# Shaping a minibinder against PipB2

A tryptophan in a loop of the target offered its broad indole ring to the binder. Elsewhere on the site lay a second tryptophan, loops rich in arginine and lysine, and a hydrophobic helix. The target was the secreted effector protein PipB2 from Alphaproteobacteria, or possibly one domain of it, and the binder was a helical protein of 83 residues.

Target sequence: MLKYLSYIYIIIMVLTTSSYTYAYNENDLNKLLQNNECINCDLSEADLKKLNLVGANLEGSNLDKANLWRANLEGANLTNCSFEGANLRRVNLQNTNLDNSSFRWAIIRHALMDGATARNTDFRKAGIRKTSFKNVILCNSNMKYGIDNSGCEK

Starting binder: DLEKEYKRKMKLLLEGFKIIADNPDDDGNDDFERSLMLLALDLMKKIKESGFDDLYKKADSALEAYNQGDLKEGHISEFDENN

The two are predicted to dock like this:
């Protein structure tokens, strides 16, 4: 009774509170889907769930609030990207280049990151539980515990 | 009054996050969690733009605690009406 009323109020608030536009650029999304490449693109709030984006080049792109749940980005170039508030649960980021990117407020639980580089990358306030950063280059990256300088020798 | 409205909305969002944290279901909560996060970030932006700095700090701390697996009832009670 009371638990379900609380759920109903939360769901109603979720459904009735307008989201401000972080909508992706339709041409940019099409470019990514057709060419596996989208440099300096607006992919904010894009639905990229479960997509095969192996080796994609997304350098400089805005992926804020994008849904990348279970997407495969293995080997992708993700340098200079923003993932603020993105859903990266169960994403494959193995062997990616994440240099100079931001994951502030992103959810990166159960992600695969082995072999990634993430130099000068901001992970503060990201949900990184259940994700191993073993074998990830983190030179000058902002972590929950502070600046991590492991792997700076390249 | 606007600050009280934002406080009430943030409390509801944090109650939603607490439900997820108390009932971990890896796949069943994905859309709900994403919706809550988007709404929380939007609300925090409005709080900051309105100059409610203390409320912003409380919201930021509570949401960070959720992401770290540390969200507690104490974080949510900071948003009670008569706080």
């Amino acid at each position: 009774m009371l638990k379900y009323l609380s759920y109903i109020y939360i769901i109603i608030m979720v459904l009735t509170t307008s989201s401000y536009t972080y909508a992706y650029n339709e041409n940019d999304l099409n470019k990514l889907l057709q060419n596996n490449e989208c440099i300096n693109c607006d992919l904010s709030e894009a639905d990229l769930k479960k997509l095969n984006l192996v080796g994609a080049n997304l350098e400089g792109s805005n992926l804020d609030k994008a849904n990348l749940w279970r997407a495969n980005l293995e080997g992708a170039n993700l340098t200079n990207c923003s993932f603020e508030g993105a859903n990266l649960r169960r994403v494959n980021l193995q062997n990616t280049n994440l240099d100079n990117s931001s994951f502030r407020w992103a959810i990166i639980r159960h992600a695969l990151m082995d072999g990634a580089t993430a130099r000068n990358t901001d992970f503060r306030k990201a949900g990184i539980r259940k994700t191993s950063f073993k074998n990830v280059i983190l030179c000058n990256s902002n972590m929950k515990y502070g600046i991590d300088n492991s792997g700076c020798e390249k | 009054d606007l600050e009280k409205e934002y406080k009430r909305k943030m409390k509801l969002l944090l109650e939603g996050f607490k439900i997820i944290a108390d009932n971990p279901d890896d796949d069943g909560n994905d859309d709900f969690e994403r919706s809550l996060m988007l709404l929380a970030l939007d609300l925090m932006k409005k709080i900051k733009e309105s100059g409610f700095d203390d409320l912003y700090k409380k919201a930021d701390s509570a949401l960070e605690a959720y992401n770290q697996g540390d969200l507690k009832e104490g974080h949510i009670s900071e948003f009670d009406e008569n706080n």

All structures and binding effects described here came from computation, and none was measured. Each mutant was made from the working design, the best binder up to that point, and compared with it.

## The tryptophan loops

As long as D to S at position 30 was included, the binder was predicted to outbind the starting design. Serine, early in helix 2, gave up a salt bridge to target R89 but still lay against W69 and hydrogen-bonded to N87. Binder N29 gained a hydrogen bond to target R89, suggesting that the smaller residue let its neighbours settle. This mutant became the working design.

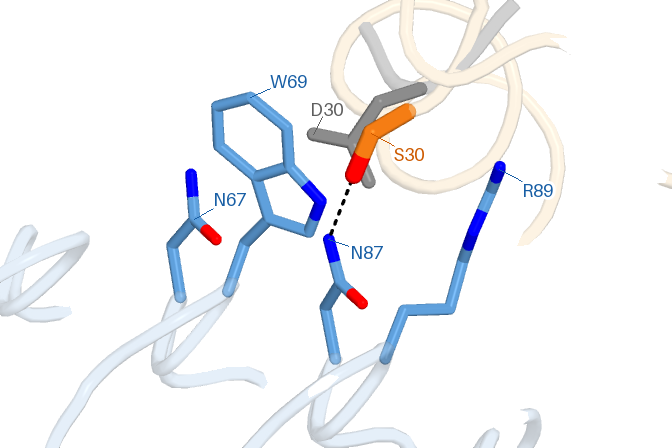
D to S at position 30, with the old side chain gray, the new one orange, and target N67, W69, N87 and R89 blue. Only one of the repeated predictions is pictured each time, with dashes for its possible hydrogen bonds; the text counts only contacts that most of the models share.

Given L to F at position 63, the binder was expected to bind the target worse. Both side chains reached from helix 3 to target W105, but binder D25 lost its hydrogen bond to target H110. The rigid ring may have fitted the indole less comfortably, and leucine was retained.

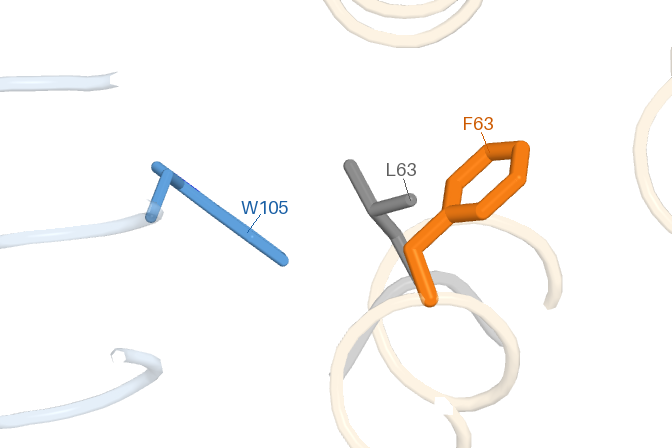
L to F at position 63, beside target W105.

## The faces of helix 2

With F to A at position 32, predicted binding went up. Phenylalanine had rested on Y7 and I11 of the target helix, whereas alanine met Y9. Binder K9, L12 and L13 gained contact with target L15, so removing the ring probably allowed the helices to repack. The mutation was carried forward.

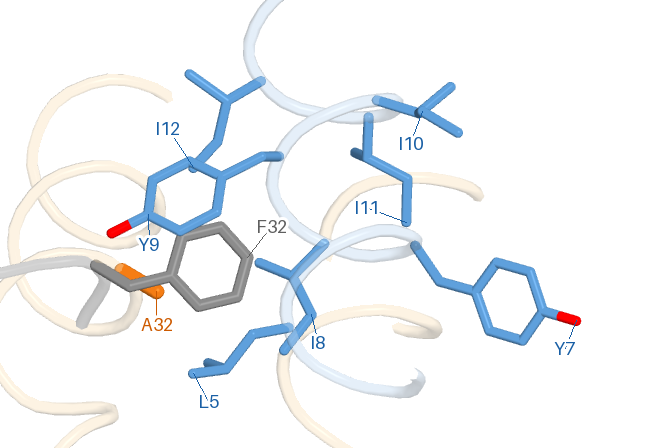
F to A at position 32, near target Y7, Y9 and I11.

For E to I at position 33, the computed result was a setback. Glutamate had formed salt bridges with target R89 and R109 and touched I107, while isoleucine merely leaned on N87. A hydrocarbon could not balance those arginines, which plausibly explained the loss. Glutamate stayed.

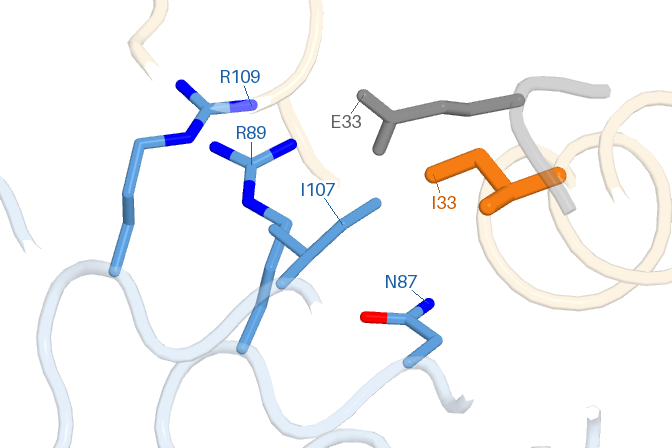
E to I at position 33, among target N87, R89, I107 and R109.

As long as it carried L to V at position 41, the binder was predicted to fall far below the working design. Valine still touched target W105 and also met K65, but binder D27 lost its salt bridge to target R89. The shorter, β-branched side chain may have reseated helix 2, and it was discarded.

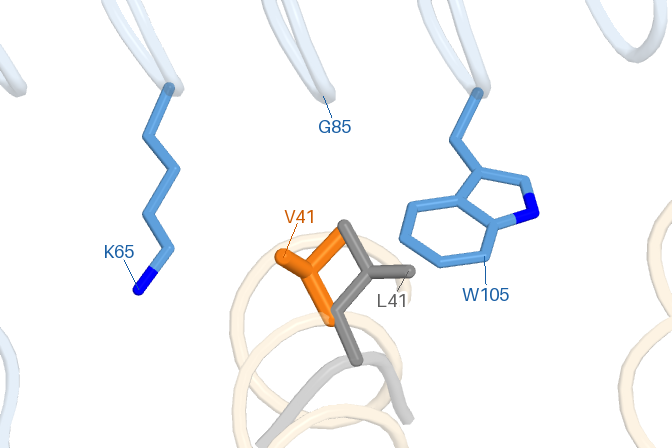
L to V at position 41, with target K65, G85 and W105.

## The start of helix 2

Given S to G at position 30, the binder was expected to bind less well. Serine's contact with target W69 and hydrogen bond to N87 disappeared, and glycine only grazed N87 and R89. New backbone hydrogen bonds nearby apparently failed to compensate, so serine remained.

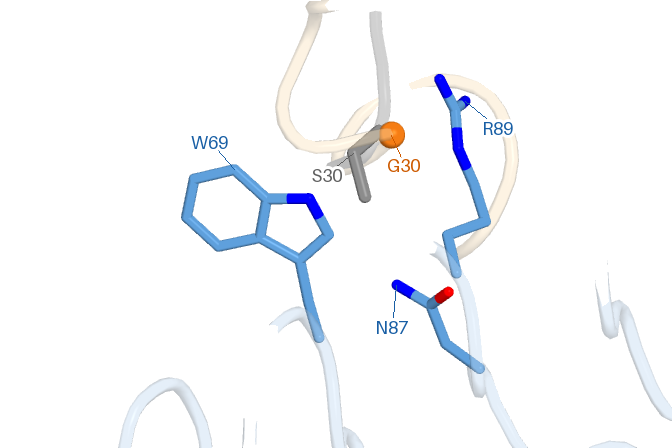
S to G at position 30, near target W69, N87 and R89.

With D to W at position 27, modelled binding dropped sharply. Aspartate had nestled against target W69 and R90 and formed salt bridges with R70, R89 and R90. Tryptophan scarcely reached R89. This arginine cluster seemed to call for a compact negative charge, and aspartate was kept.

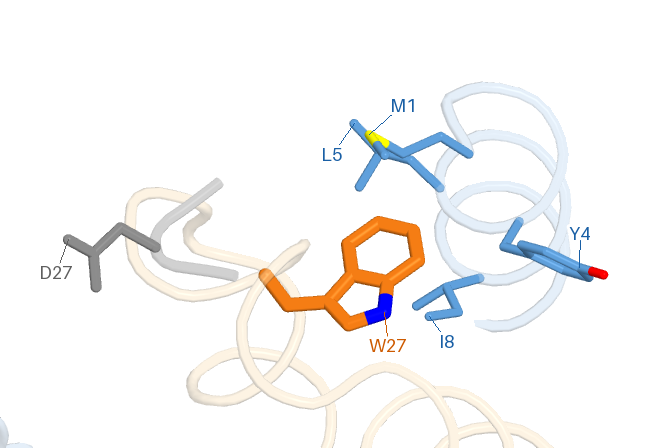
D to W at position 27, with the old binder overlaid on the new pose near target M1, Y4, L5 and I8.

For N to D at position 29, the prediction was a large setback. Asparagine had hydrogen-bonded to target Y4 and R89, whereas aspartate paired with K49, and binder D27 slipped away from target W69 and R90. Although similar in shape, the acid lacked the amide's hydrogen-bond donor, and its charge may have redirected the segment. Asparagine stayed.

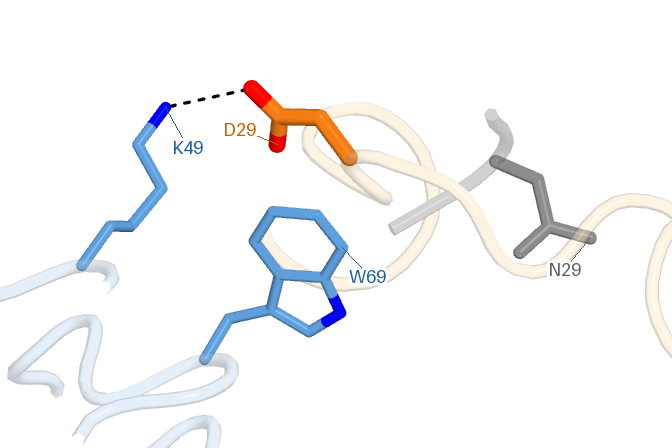
N to D at position 29, with the old binder overlaid on the new pose near target K49 and W69.

## Along helix 2

As long as L to A at position 38 was included, the binder was predicted to outbind the working design. Both residues touched target K65, but with alanine, binder S30 added a backbone hydrogen bond to target N87 and binder D31 hydrogen-bonded to target N67. Less bulk perhaps let the helix seat more closely. This mutant became the working design.

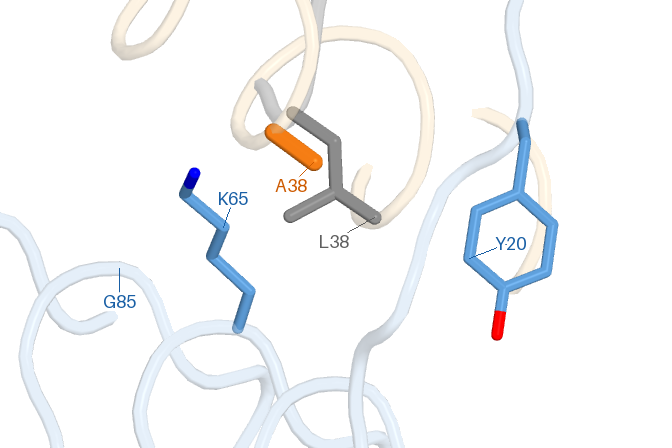
L to A at position 38, with target Y20, K65 and G85.

Given R to W at position 34, the binder was expected to bind about as well as before. Tryptophan preserved arginine's hydrogen bond to the backbone of target K65 and its contacts with N67 and N87, while adding D47 and A66. Losses at binder S30 and D31 may have cancelled that gain. Arginine was retained.

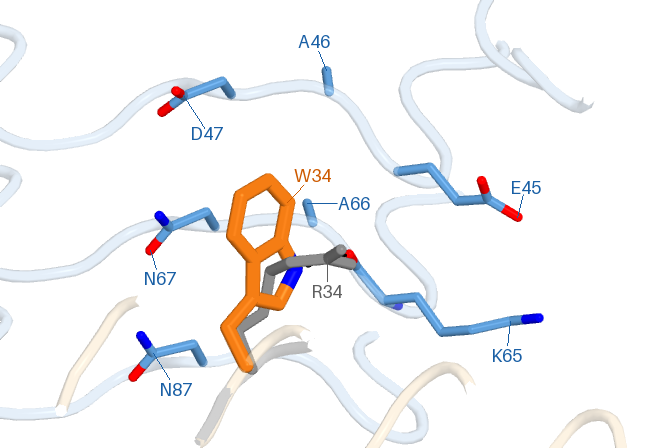
R to W at position 34, among target D47, K65, A66, N67 and N87.

With A to I at position 32, predicted binding stayed roughly level. Isoleucine exchanged alanine's contact with target Y9 for L5, I8 and I12. The hydrophobic helix thus seemed to accept either aliphatic residue more readily than the original aromatic ring. The working design kept alanine.

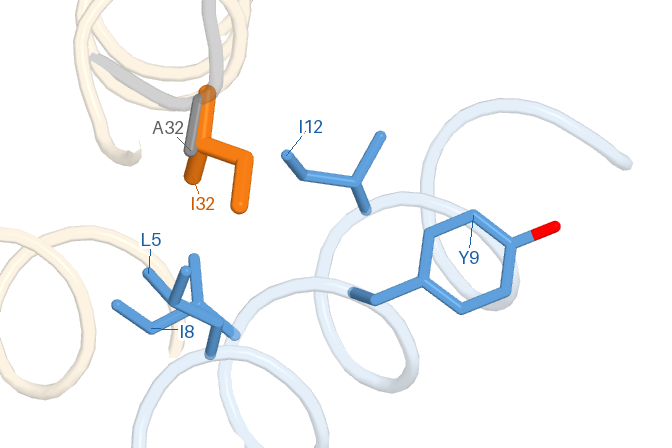
A to I at position 32, beside target L5, I8, Y9 and I12.

For S to G at position 30, now alongside binder A38, the computed result was again a setback. The backbone hydrogen bond to target N87 survived, but the side-chain bond and the contact with W69 did not. Agreement across both backgrounds suggested that the serine side chain itself mattered, and it remained.

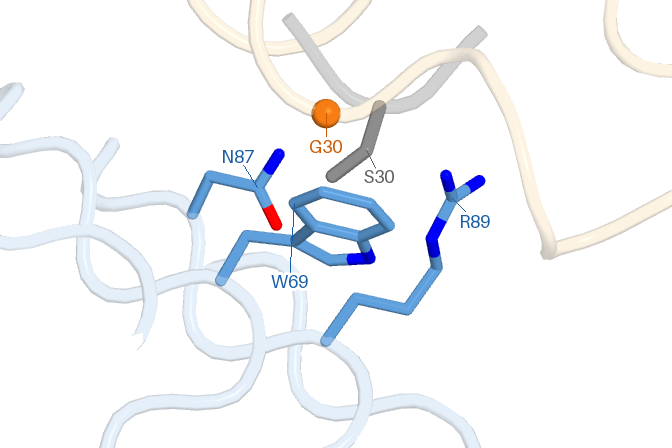
S to G at position 30, shown with target W69, N87 and R89.

As long as it carried A to Q at position 38, the binder was predicted to underperform the working design. Glutamine still touched target K65, but binder S30 lost its backbone hydrogen bond to target N87. Since both leucine and glutamine trailed alanine, size appeared to matter more than polarity. Alanine stayed.

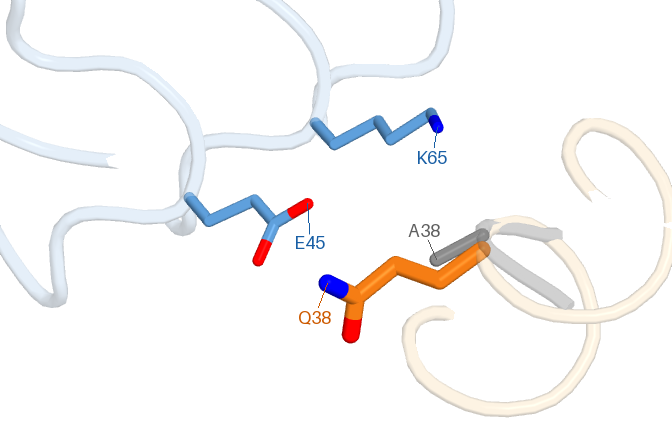
A to Q at position 38, near target E45 and K65.

## Helix 3 and the facing loops

Given Y to W at position 66, the binder was expected to bind the target worse. Tyrosine had only brushed target R109 and R129, and tryptophan was similarly peripheral to R89, I107 and R109. These faint contacts did not explain the result, although binder N23 and D26 lost interactions with target Y4. Tyrosine was kept.

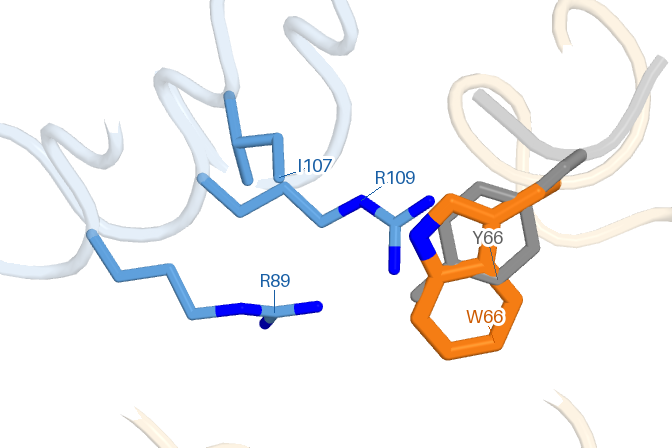
Y to W at position 66, with target R89, I107 and R109.

With N to Y at position 67, modelled binding fell steeply. The binder's asparagine had hydrogen-bonded to the target backbone at W105 and K125. Tyrosine spread over W105, A106, I107 and G127 but lost the bond to K125. Extra surface apparently could not replace a small amide bridging the loops, and asparagine remained.

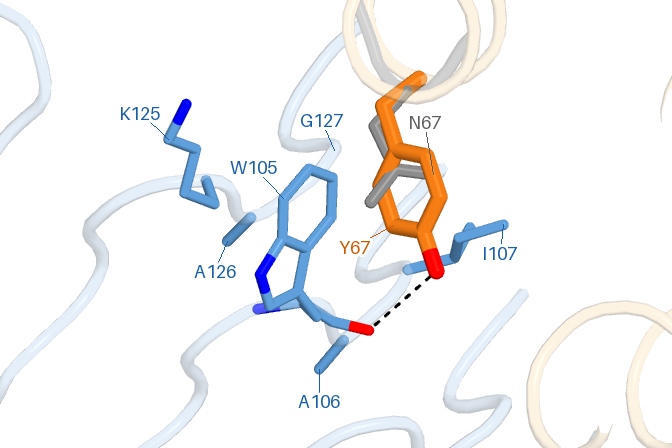
N to Y at position 67, among target W105, A106, I107, K125, A126 and G127.

## Beside the target helix

For I to L at position 19, the prediction was a neutral change. Both isomers reached from helix 1 to target Y4, Y7 and I8, suggesting that this hydrophobic patch tolerated either branching pattern. The working design kept isoleucine.

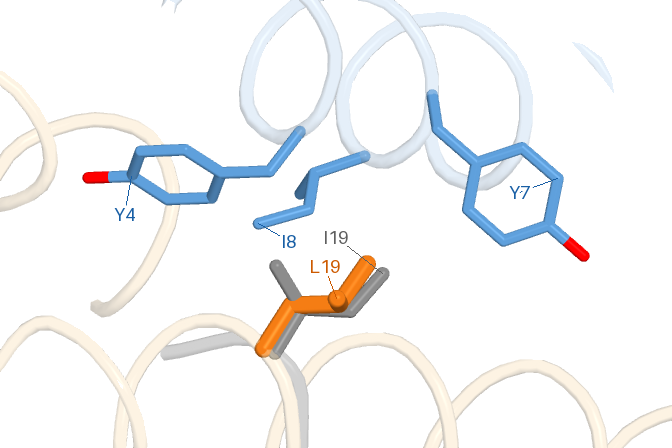
I to L at position 19, beside target Y4, Y7 and I8.

As long as D to L at position 31 was included, the binder was predicted to underperform the working design by a wide margin. Aspartate, in helix 2, had formed a salt bridge with target K49 and a hydrogen bond with target N67. Leucine could make neither and lay against target Y9 instead. A polar anchor had probably been lost, and the mutation was discarded.

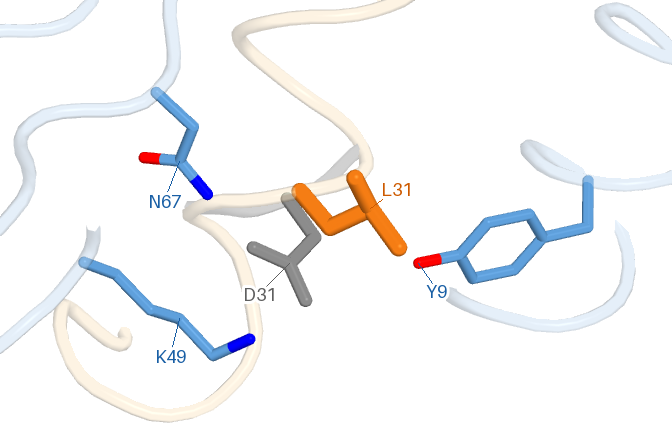
D to L at position 31, with target Y9, K49 and N67.

## The whole interface

The best design combined D to S at position 30, F to A at position 32 and L to A at position 38. Each mutation shortened a side chain, and together they gave far better predicted binding than the start.

Final binder: DLEKEYKRKMKLLLEGFKIIADNPDDDGNSDAERSLMALALDLMKKIKESGFDDLYKKADSALEAYNQGDLKEGHISEFDENN

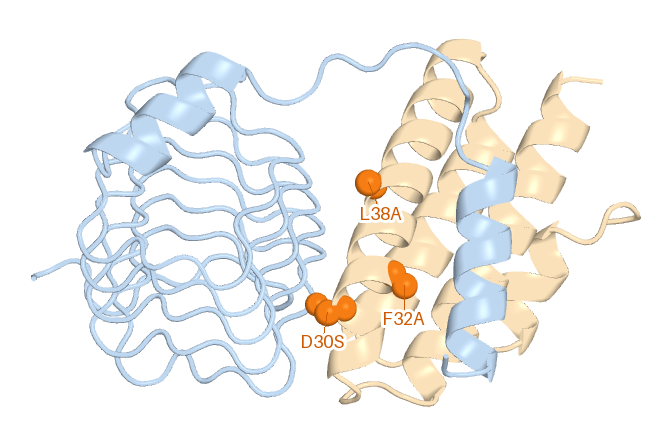
The final complex, with the target pale blue, the binder pale orange and the side chains that differ from the start as orange spheres.

Against the target's basic loops, the predictions favored precisely placed acids: binder D27 for R70, R89 and R90, binder D31 for K49, and binder E33 for R89 and R109. Between these, the binder did better with neutral, polar N29 and S30 than with aspartates. Around target W105, the predictions favored leucines at binder positions 41 and 63, tyrosine at 66 and a backbone-bonding asparagine at 67. Alanine suited position 38, while the target helix accepted alanine or isoleucine at binder position 32 and isoleucine or leucine at 19.

The predictions argued against replacing the anchoring acids with hydrophobic residues, reducing position 30 to glycine, shortening 41, lengthening 38, or placing aromatic rings at 32, 63 or 67.